Computed binding of a 65-residue minibinder to a bacterial ketopantoate reductase PanE/ApbA-like protein

The binder covers a surface of the target that changes in character from one end to the other. At one end, the edge of a β-strand offers free backbone groups. In the middle lies a greasy patch with an aromatic residue at its heart, and at the far end helices and loops carry many charged side chains. The target, a ketopantoate reductase PanE/ApbA-like protein, belongs to a family whose best-known members make pantoate, a precursor of vitamin B5. All structures and binding effects described here are calculated, and none has been tested in the laboratory.

Target sequence: MRLRGSARLTLPDGTGADRVAETLRGTRCTVELASDFRSVAWRKLLQNAAAGLMALTGRRAGMFARADIAELTRVYLRECLRVARAEGAQLEEDVPEEILAGFRASPADLSTSILTDREAGRALEWDIRNGVVSRLGRVHGIPTPTSDVVTALLAATSDGPR
Starting binder sequence: GEIIDIDLSLANQERFKDGDSKTFSFFNPDDKEITITIYKEDGILKLKLSDGNVVEIPYVSNEVD

A model of the two together, with the target as the first chain:
């Protein structure tokens, strides 16, 4: 993948990660080092899961200004949070609200890769972004009804039939 | 929409099989290309720079225990 814009890469703390940060210094890739990588990675997954709503609606980040979408996002992300915690992530109760606030503060025309994929007619990463929450919910005995709906709709959007 | 997160979360860890890889290219203002390759080796997700430096990415699921 060739990146002309800015990128962010989060790595676990360590000597190897310091070298990556040094090598990428001066590029458009910002390297962040995390002492609790499991929690950072799960927080990113929650953000990616919520971004799936843009692919479902075909709308950019401005959609999160709608009160009904904001409430759906809270319900969905609180569900995802329970699964993340069962997976050992140390995420606080306000993380869903923080993620929603981030989308609501974004430019209304901000897109995401899964919406871009939909707009280009490409397959969507629904299984690894949204389906994984449902699968791990089943492993842990945690109900994921919202994730099940979002995942099914994304899968149908991606794979048809037409 | 200009910031792209290179996602090393559970999704990337589950997508990869041993021998799979994905390469990202970055350019500085002088158009010098710097590459990173994300790959899986012996069940461990790793990041390799074009200079040979390698970083292991910890597994973020409890299922591995």
């Amino acid at each position: 993948m060739r990146l002309r814009g800015s990128a962010r890469l989060t790595l676990p703390d360590g000597t190897g990660a310091d070298r990556v940060a040094e090598t990428l210094r001066g590029t458009r890739c910002t390297v962040e080092l995390a002492s609790d990588f499991r929690s950072v990675a799960w927080r990113k997954l929650l953000q990616n899961a919520a971004a799936g709503l843009m692919a479902l609606t075909g709308r950019r980040a401005g959609m999160f200004a709608r009160a009904d979408i904001a409430e759906l996002t809270r319900v969905y992300l609180r569900e995802c949070l329970r699964v993340a915690r069962a997976e050992g992530a140390q995420l606080e109760e306000d993380v869903p609200e923080e993620i929603l606030a981030g989308f609501r503060a974004s430019p209304a025309d901000l897109s995401t890769s899964i919406l871009t994929d939909r707009e280009a007619g490409r397959a969507l990463e629904w299984d690894i972004r949204n389906g994984v929450v449902s699968r791990l919910g089943r492993v842990h005995g945690i109900p994921t009804p919202t994730s099940d709906v979002v995942t099914a709709l994304l899968a149908a959007t991606s794979d048809g039939p037409r | 929409g200009e910031i792209i997160d290179i996602d090393l979360s559970l999704a990337n860890q589950e997508r990869f099989k041993d021998g799979d890889s994905k390469t990202f290219s970055f350019f500085n203002p002088d158009d010098k290309e710097i590459t990173i390759t994300i790959y899986k080796e012996d069940g461990i997700l790793k990041l390799k720079l074009s200079d040979g430096n390698v970083v292991e990415i910890p597994y973020v699921s409890n299922e591995v225990d």

In the starting design, binder residues Ile4 and Ile6 form backbone hydrogen bonds with the target's Ser6 and Arg8, while binder Thr23 and Ser25 do the same with the target's Met1 and Leu3. Binder Ile57, Pro58 and Val60 gather around the target's Phe37. Among the charged groups, binder Arg15 forms a salt bridge with the target's Glu125, and binder Ser61 and Asn62 hydrogen-bond to the target's Glu87. Each variant below is compared with the template, the best design so far, and replaces it only if its predicted binding is stronger.

1. The first variant, L10A/L49Y, is predicted to weaken binding greatly. In the template, Leu10 on the binder's first helix packs against the target's Trp42 and Val132, and Leu49 on its third strand packs against the target's Val20 and Thr23. The model gives no dependable pose for the variant, so its new contacts cannot be read. Alanine is much smaller than leucine and probably fills less of the space beside Trp42, but the two changes cannot be separated. The starting design remains the template.

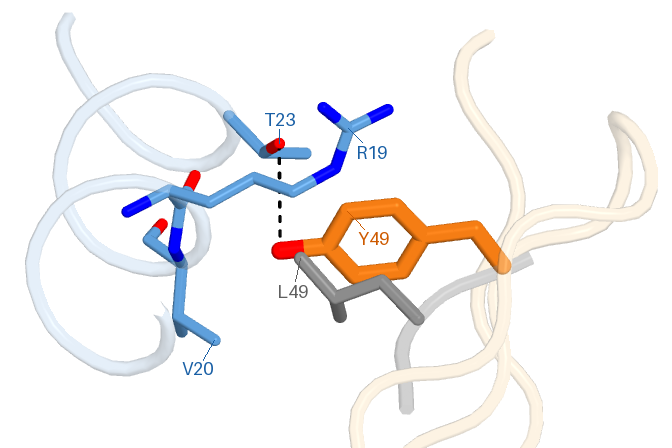
Close-up of L49Y, with the old side chain in gray, the new one in orange and the target's Arg19, Val20 and Thr23 in blue. Only one of the repeated predictions is pictured each time, with dashes for its possible hydrogen bonds; only those that persist from model to model count as bonds in the text.

2. I3L/P29E/P58I is predicted to weaken binding. Leu3 keeps the contacts Ile3 has with the target's Ser6 and Arg8 and adds Ala7, while Glu29 sits more firmly against the target's Gly26 than Pro29 does. Ile58, in a binder loop, gives up the target's Phe37 and only brushes Pro12. Elsewhere, binder Val60 loses its backbone hydrogen bond to the target's Arg38, Leu10 loses Val132 and Leu47 loses Leu9. Less apolar contact around Phe37 may account for part of the drop. The template is unchanged.

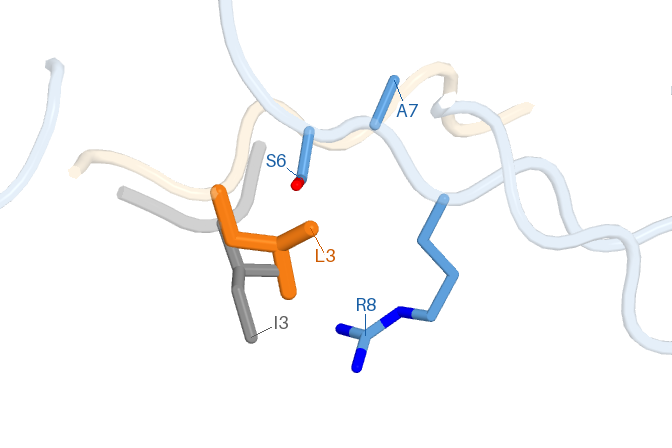
Close-up of I3L, with the target's Ser6, Ala7 and Arg8.

3. With R15I/V60D, binding is predicted to weaken greatly. Arg15, on the binder's first helix, forms a salt bridge with the target's Glu125. Val60, in a binder loop, packs on the target's Phe37, Arg38 and Ala41, and its backbone hydrogen-bonds to Arg38 and Trp42. No reliable pose emerges for the variant. Isoleucine cannot replace the charge of Arg15, and a polar side chain at position 60 probably suits the greasy side of this pocket poorly. The template stays as it is.

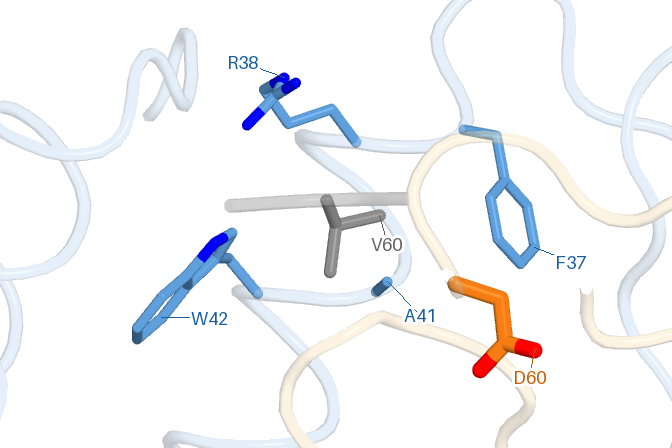
Close-up of V60D, with the variant laid onto the earlier design's pose and the target's Phe37, Arg38, Ala41 and Trp42.

4. E2F/L8V/L49F is another variant predicted to weaken binding greatly. Before the changes, binder Glu2 only grazes the target's Ser6, Leu8 packs on the target's Leu9, and Leu49 lies against Val20 and Thr23. Again the model settles on no trustworthy placement, so the contacts do not show which change matters. At position 49, phenylalanine is bulkier than leucine and may be hard to fit. The variant is not carried forward.

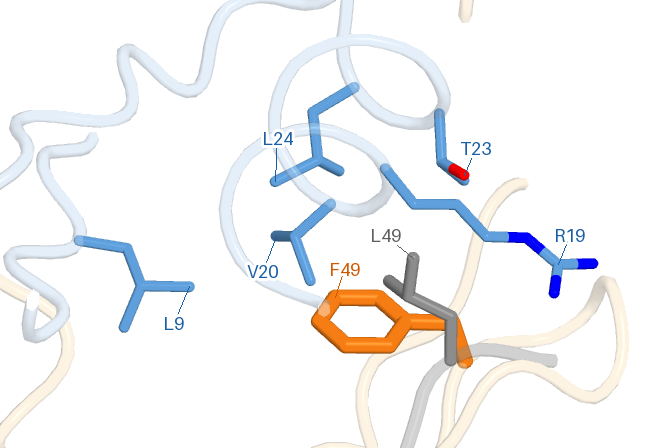
Close-up of L49F, with the target's Leu9, Arg19, Val20, Thr23 and Leu24.

5. The variant I34F/V60Q is also predicted to weaken binding greatly. Ile34, on the binder's second strand, packs on the target's Thr23 and Leu24, and Val60 holds its place by Phe37, Arg38 and Ala41. The variant has no dependable pose. Glutamine is uncharged but polar, so the likely difficulty at position 60 is polarity beside Phe37 and Ala41, although I34F may contribute. The starting design is still the template.

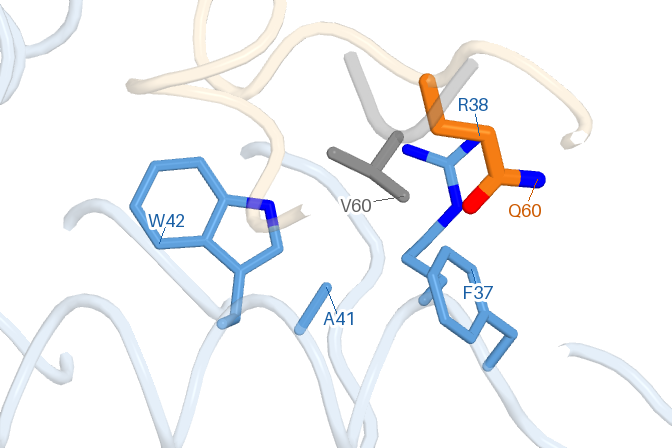
Close-up of V60Q, with the variant laid onto the earlier design's pose and the target's Phe37, Arg38, Ala41 and Trp42.

6. D5E/L8H/A11L is predicted to weaken binding. Glu5, in a binder loop, gains salt bridges with the target's Arg8 and Lys44, where Asp5 only grazes Arg8. His8 leaves the target's Leu9 and just touches Ala41, and Leu11 has no lasting contact, whereas Ala11 packs on Ile128. Binder Leu10 also loses Trp42 and Val132, and Val60 loses Phe37. Histidine is more polar than leucine, which may explain its poor fit near Leu9. The template does not change.

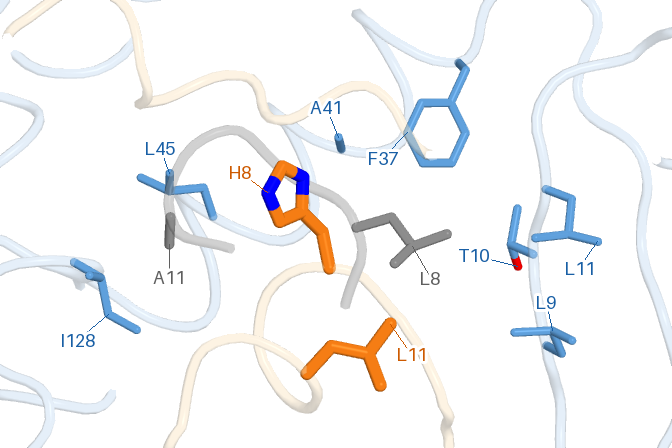
Close-up of L8H and A11L, with the target's Leu9, Thr10, Leu11, Phe37, Ala41, Leu45 and Ile128.

7. I4Y/A11E/N62S is predicted to strengthen binding, and it becomes the template. Tyr4 keeps the backbone hydrogen bonds to the target's Ser6 and Arg8, still packs on Leu3 and adds Ala7. On the binder's first helix, Glu11 hydrogen-bonds to the target's Asn48 and forms a salt bridge with Arg129, despite lying near the like-charged Glu125. Ser62 keeps its backbone hydrogen bond to Glu87 and adds another, while binder Ser61 loses its own. Binder Asp7 also gains a salt bridge with Lys44. The charge pairing at position 11 is a plausible benefit, but the three changes are not tested apart.

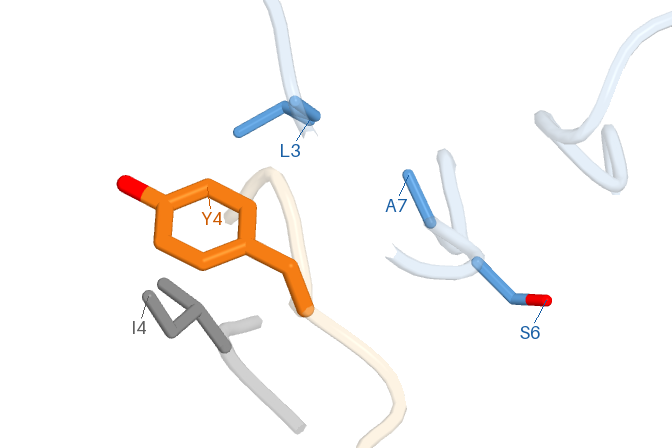
Close-up of I4Y, with the target's Leu3, Ser6 and Ala7.

8. Applied to the new template, E2L/I6V/S62D is predicted to weaken binding. Leu2 finds the target's Leu110, and Asp62 forms a salt bridge with Arg135 but gives up both hydrogen bonds to Glu87. Val6 keeps its backbone bonds to Arg8 yet loses its packing on Ala7 and Leu9. The whole pose shifts, and binder Ile3 and Tyr4 lose contacts along the target's strand. Asp62 would carry the same charge as Glu87, a likely source of repulsion. The template is kept.

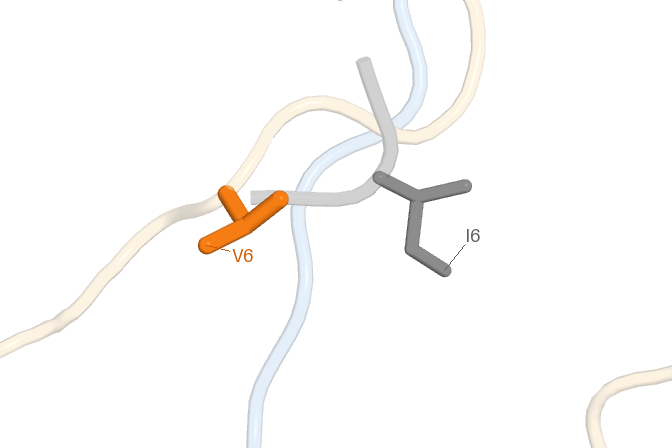
Close-up of I6V, with the old binder laid onto the new pose and no target residue close enough to be drawn.

9. L8N/E11A/S62L is predicted to weaken binding greatly. Asn8 holds no lasting contact, and Ala11 merely skims the target's Leu45 and Ile128, losing the hydrogen bond to Asn48 and the salt bridge with Arg129. Leu62 gives up Glu87 and lies against the target's Leu9 in a shifted pose. Some contacts are gained along the binder's first strand, including Phe26 on Leu24. A likely reason for the drop is that neither alanine nor leucine can replace the polar side-chain contacts lost at positions 11 and 62. The template stands.

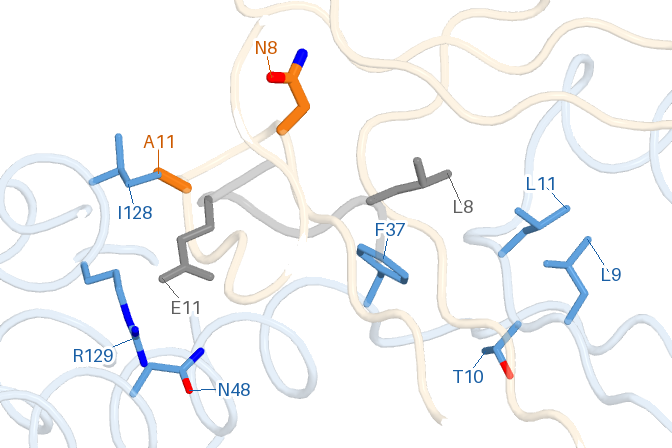
Close-up of E11A and L8N, with the target's Leu9, Thr10, Leu11, Phe37, Asn48, Ile128 and Arg129.

10. E11S/D51I is predicted to weaken binding. Ser11 still packs on the target's Ile128 but loses the hydrogen bond to Asn48 and the salt bridge with Arg129. In a loop elsewhere on the binder, Asp51 forms a salt bridge with the target's Arg19, and Ile51 has no steady contact in its place. Binder Asp7 does gain a hydrogen bond to Asn48. Each change removes a negative charge that was paired with an arginine, which probably costs binding. The template is not replaced.

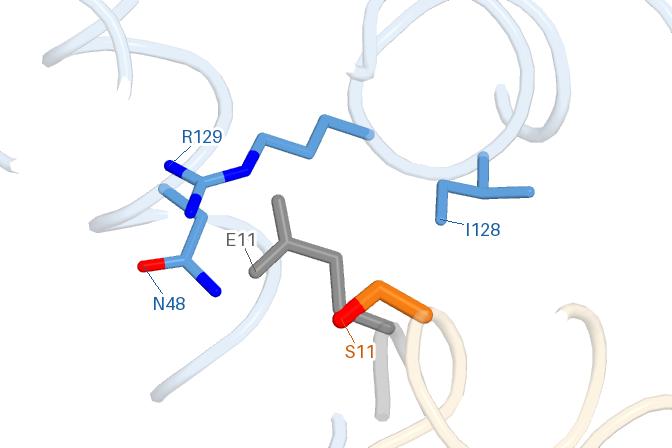
Close-up of E11S, with the target's Asn48, Ile128 and Arg129.

11. For E14R/E63P, binding is predicted to stay about the same. Arg14, on the binder's first helix, keeps Glu14's packing on the target's Ile128 and gains a salt bridge with Glu125. Pro63 loses the salt bridge with Arg135 and the packing on Leu136 that Glu63 provides. One charge pair gained and another lost may roughly cancel, although contacts shift elsewhere too. With no predicted gain, the variant is not adopted.

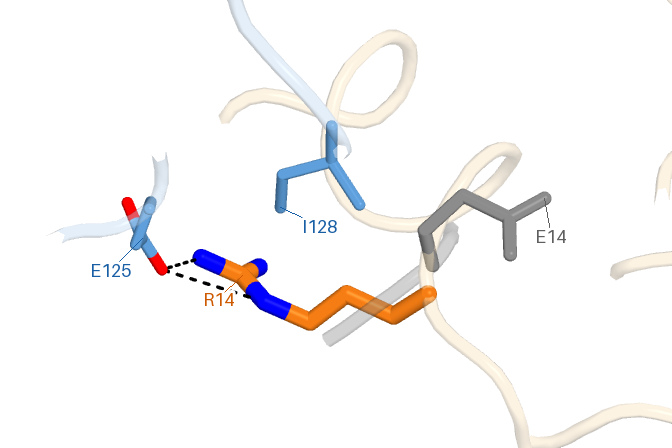
Close-up of E14R, with the target's Glu125 and Ile128.

12. L8I/R15H is predicted to weaken binding greatly. Ile8 keeps the target's Leu9 and even adds Leu11 and Phe37. His15 still packs on Ile128 but loses the salt bridge with Glu125. Binder Glu11 also loses its packing on Asn48, and Ile57 its packing on Phe37. Histidine is usually less positively charged than arginine, so the lost pairing with Glu125 is the likelier reason. The template stays the same.

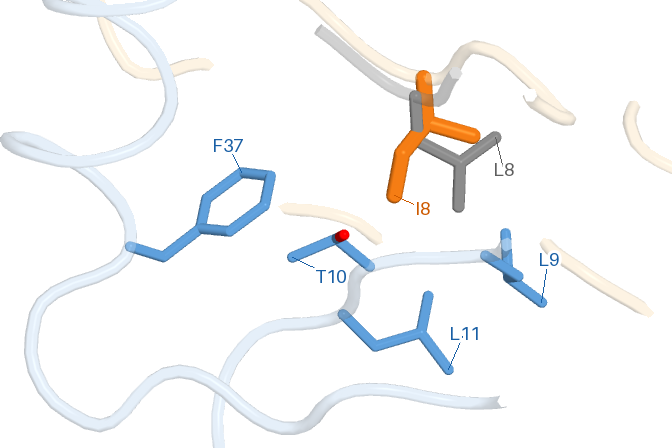
Close-up of L8I, with the target's Leu9, Thr10, Leu11 and Phe37.

13. L49A/Y59D is predicted to strengthen binding and becomes the template. Ala49 only skims the target's Val20, where Leu49 packs on both Val20 and Thr23. Asp59, in a binder loop, gains a backbone hydrogen bond to the target's Arg38, which Tyr59 barely reaches. Binder Phe26 gains Leu24, while Asp7 loses its salt bridge with Lys44. An acidic side chain beside Arg38 is a plausible advantage, but the effect of L49A is not isolated.

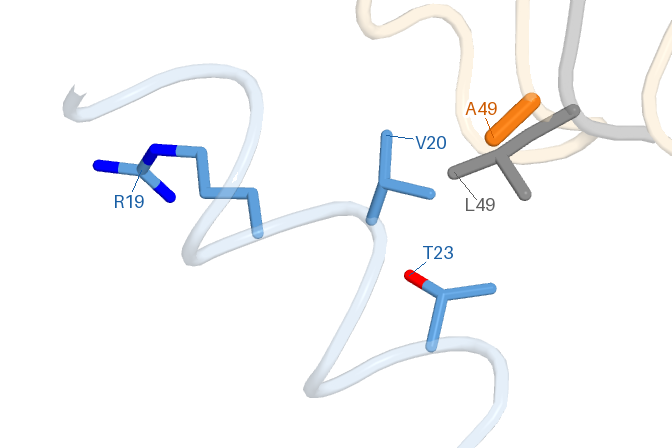
Close-up of L49A, with the target's Arg19, Val20 and Thr23.

14. D5A/L10P/E56F is predicted to weaken binding. In the current template, Asp5 forms salt bridges with the target's Arg8 and Lys44, and Ala5 keeps only a faint touch on Arg8. Pro10 packs on the target's Ala41, Trp42 and Leu45, a clear gain over Leu10, which here only grazes Leu45 and Ile128. Phe56 brushes Pro12 much as Glu56 does. The loss of Asp5's charge between two basic residues is the likeliest reason. The template is retained.

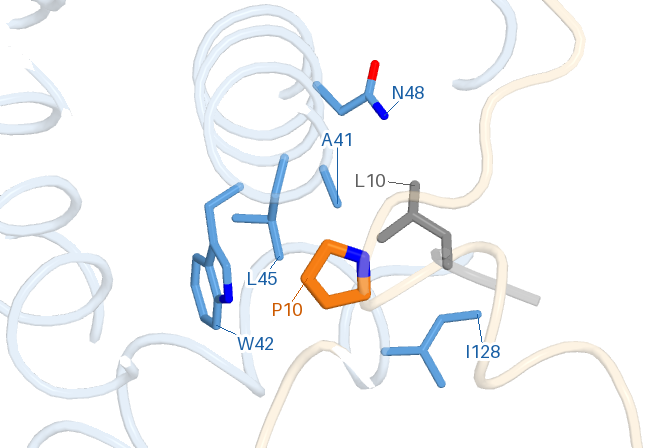
Close-up of L10P, with the target's Ala41, Trp42, Leu45, Asn48 and Ile128.

15. E2Y/L10P/E63L is predicted to strengthen binding, and it becomes the template. Pro10 again packs on the target's Ala41, Trp42 and Leu45. Leu63, near the binder's end, trades the salt bridge with Arg135 for packing on Val132 and Leu136, apolar neighbors that should suit leucine. Tyr2 only grazes Ser6 and Ser113. Binder Asp5 and Asp7 now pack on Lys44, and Asp7 hydrogen-bonds to Asn48, although Ser25 loses a backbone bond to Leu3. The share of each change is unknown.

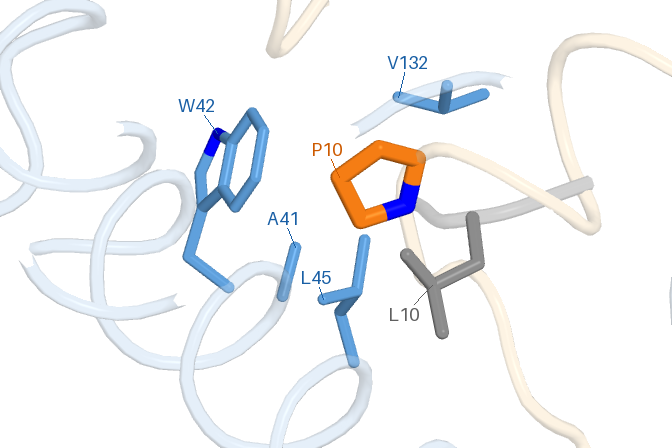
Close-up of L10P, with the old binder laid onto the new pose and the target's Ala41, Trp42, Leu45 and Val132.

16. F24T/S62N is predicted to weaken binding. Phe24, on the binder's first strand, packs on the target's Met1 and Leu3, and Thr24 keeps only Leu3. Asn62 retains the backbone hydrogen bond to Glu87 but not the second one that Ser62 makes. Threonine is smaller and more polar than phenylalanine, so it probably covers Met1 less well. The template is unchanged.

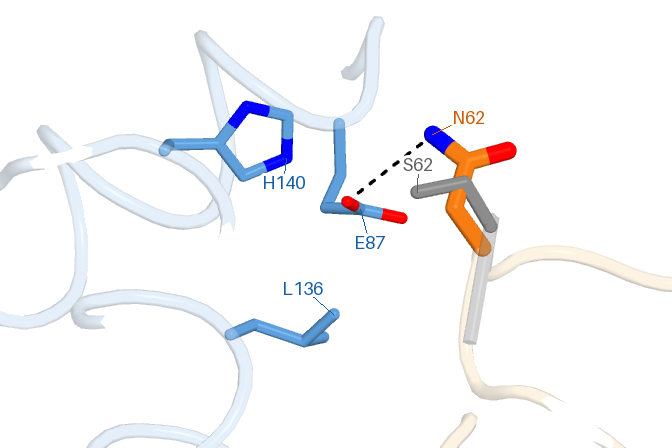
Close-up of S62N, with the target's Glu87, Leu136 and His140.

17. L8I/F24Y is predicted to weaken binding. Ile8 still packs on the target's Phe37, and Tyr24 still packs on Met1 and Leu3, so the contacts of the changed residues do not explain the result. The visible losses are nearby: binder Asp7 loses its hydrogen bond to Asn48, and Ser9 loses its packing on Lys44 and Leu45. The variant is not carried forward.

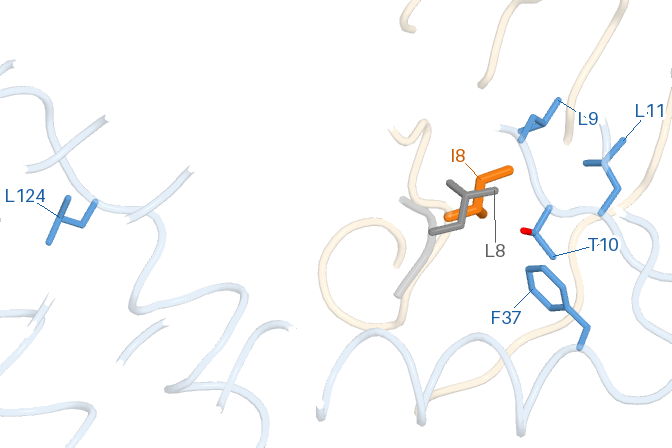
Close-up of L8I, with the target's Leu9, Thr10, Leu11, Phe37 and Leu124.

18. P10L/E11A is predicted to weaken binding. Leu10 keeps the target's Trp42 and Leu45 but loses Ala41. Ala11 now packs on Ile128, giving up Leu45 and the hydrogen bond to Asn48. Around them, binder Leu8 moves from Phe37 to Leu9, and Asp7 loses its packing on Lys44. Alanine has no polar side-chain group to offer Asn48, a probable part of the cost. The template remains in place.

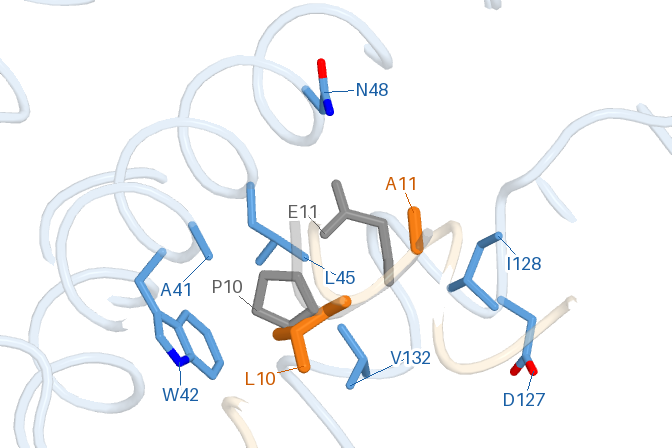
Close-up of P10L and E11A, with the target's Ala41, Trp42, Leu45, Asn48, Asp127, Ile128 and Val132.

19. For G1Q/L8F/F27I, binding is predicted to stay about the same. Neither Gly1 nor Gln1 has a steady contact with the target. Phe8 keeps the target's Phe37 and adds Leu9, as might be expected of a larger apolar side chain. Ile27 only skims Gly26 and Thr27, a little less than Phe27 touches. Binder Tyr4 loses Ala7, and Ser9 loses its hydrogen bond to Asn48. The template is kept.

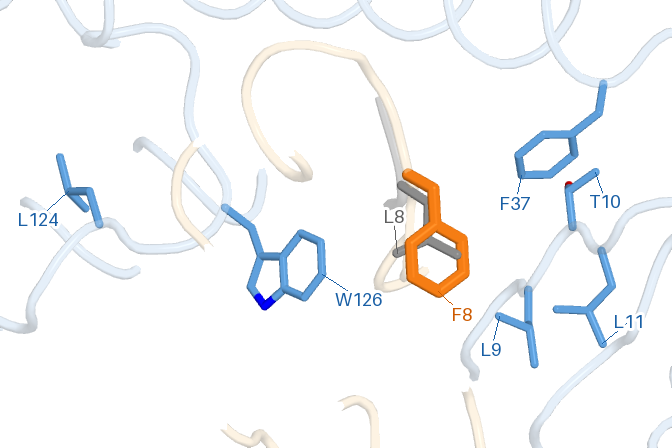
Close-up of L8F, with the target's Leu9, Thr10, Leu11, Phe37, Leu124 and Trp126.

The best design overall is the variant from paragraph 15, which also holds the changes adopted in paragraphs 7 and 13. It is predicted to bind far more strongly than the starting design.

Final binder sequence: GYIYDIDLSPENQERFKDGDSKTFSFFNPDDKEITITIYKEDGILKLKASDGNVVEIPDVSSLVD

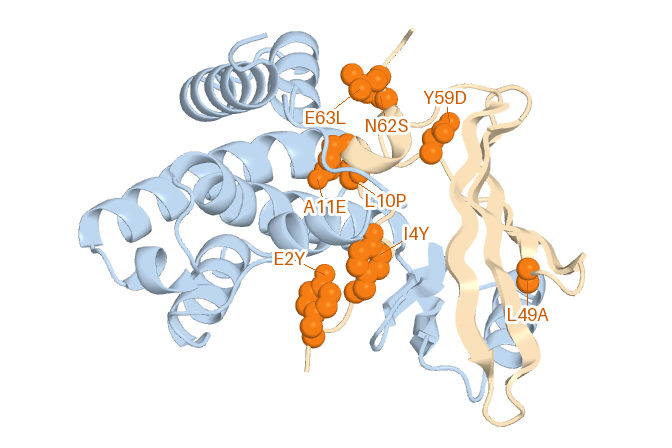
The whole final complex, with the target in pale blue, the binder in pale orange and the side chains that differ from the start as orange spheres.

What this target wants from a binder

The predictions favor a binder that matches each part of this surface in kind. Along the target's strand edge, binder positions 4, 6, 23 and 25 supply backbone hydrogen bonds. Tyrosine serves well at 4, while phenylalanine at 24 covers the target's Met1 and Leu3. Around the target's Phe37, binder positions 8, 57, 58 and 60 call for apolar side chains. Aspartate and glutamine at 60 both accompany large predicted losses. At 8, leucine is the safest choice: phenylalanine appears tolerable, while polar replacements and the smaller or branched valine and isoleucine appear only in weaker variants.

The charged areas want complementary partners. Aspartate at 5 faces the target's Arg8 and Lys44, and arginine at 15 pairs with Glu125. Glutamate at 11 reaches Asn48, and every variant that removes it is predicted to be weaker. Serine at 62 suits Glu87 better than the aspartate, leucine or asparagine tried there. Proline at 10 packs well by Trp42, yet it appears in both a weaker and a stronger variant, so contact alone does not settle its value. At 63, leucine fits beside Val132 and Leu136, though this position seems more forgiving.

What to avoid is polarity next to Phe37, the loss of acidic groups near the target's basic residues, and the loss of the basic group near Glu125. Large aromatic side chains at 49 are also doubtful, since both appear in variants without a dependable pose, whereas alanine is accepted. Most changes were made together, so these lessons are best read as leanings for each position rather than settled effects.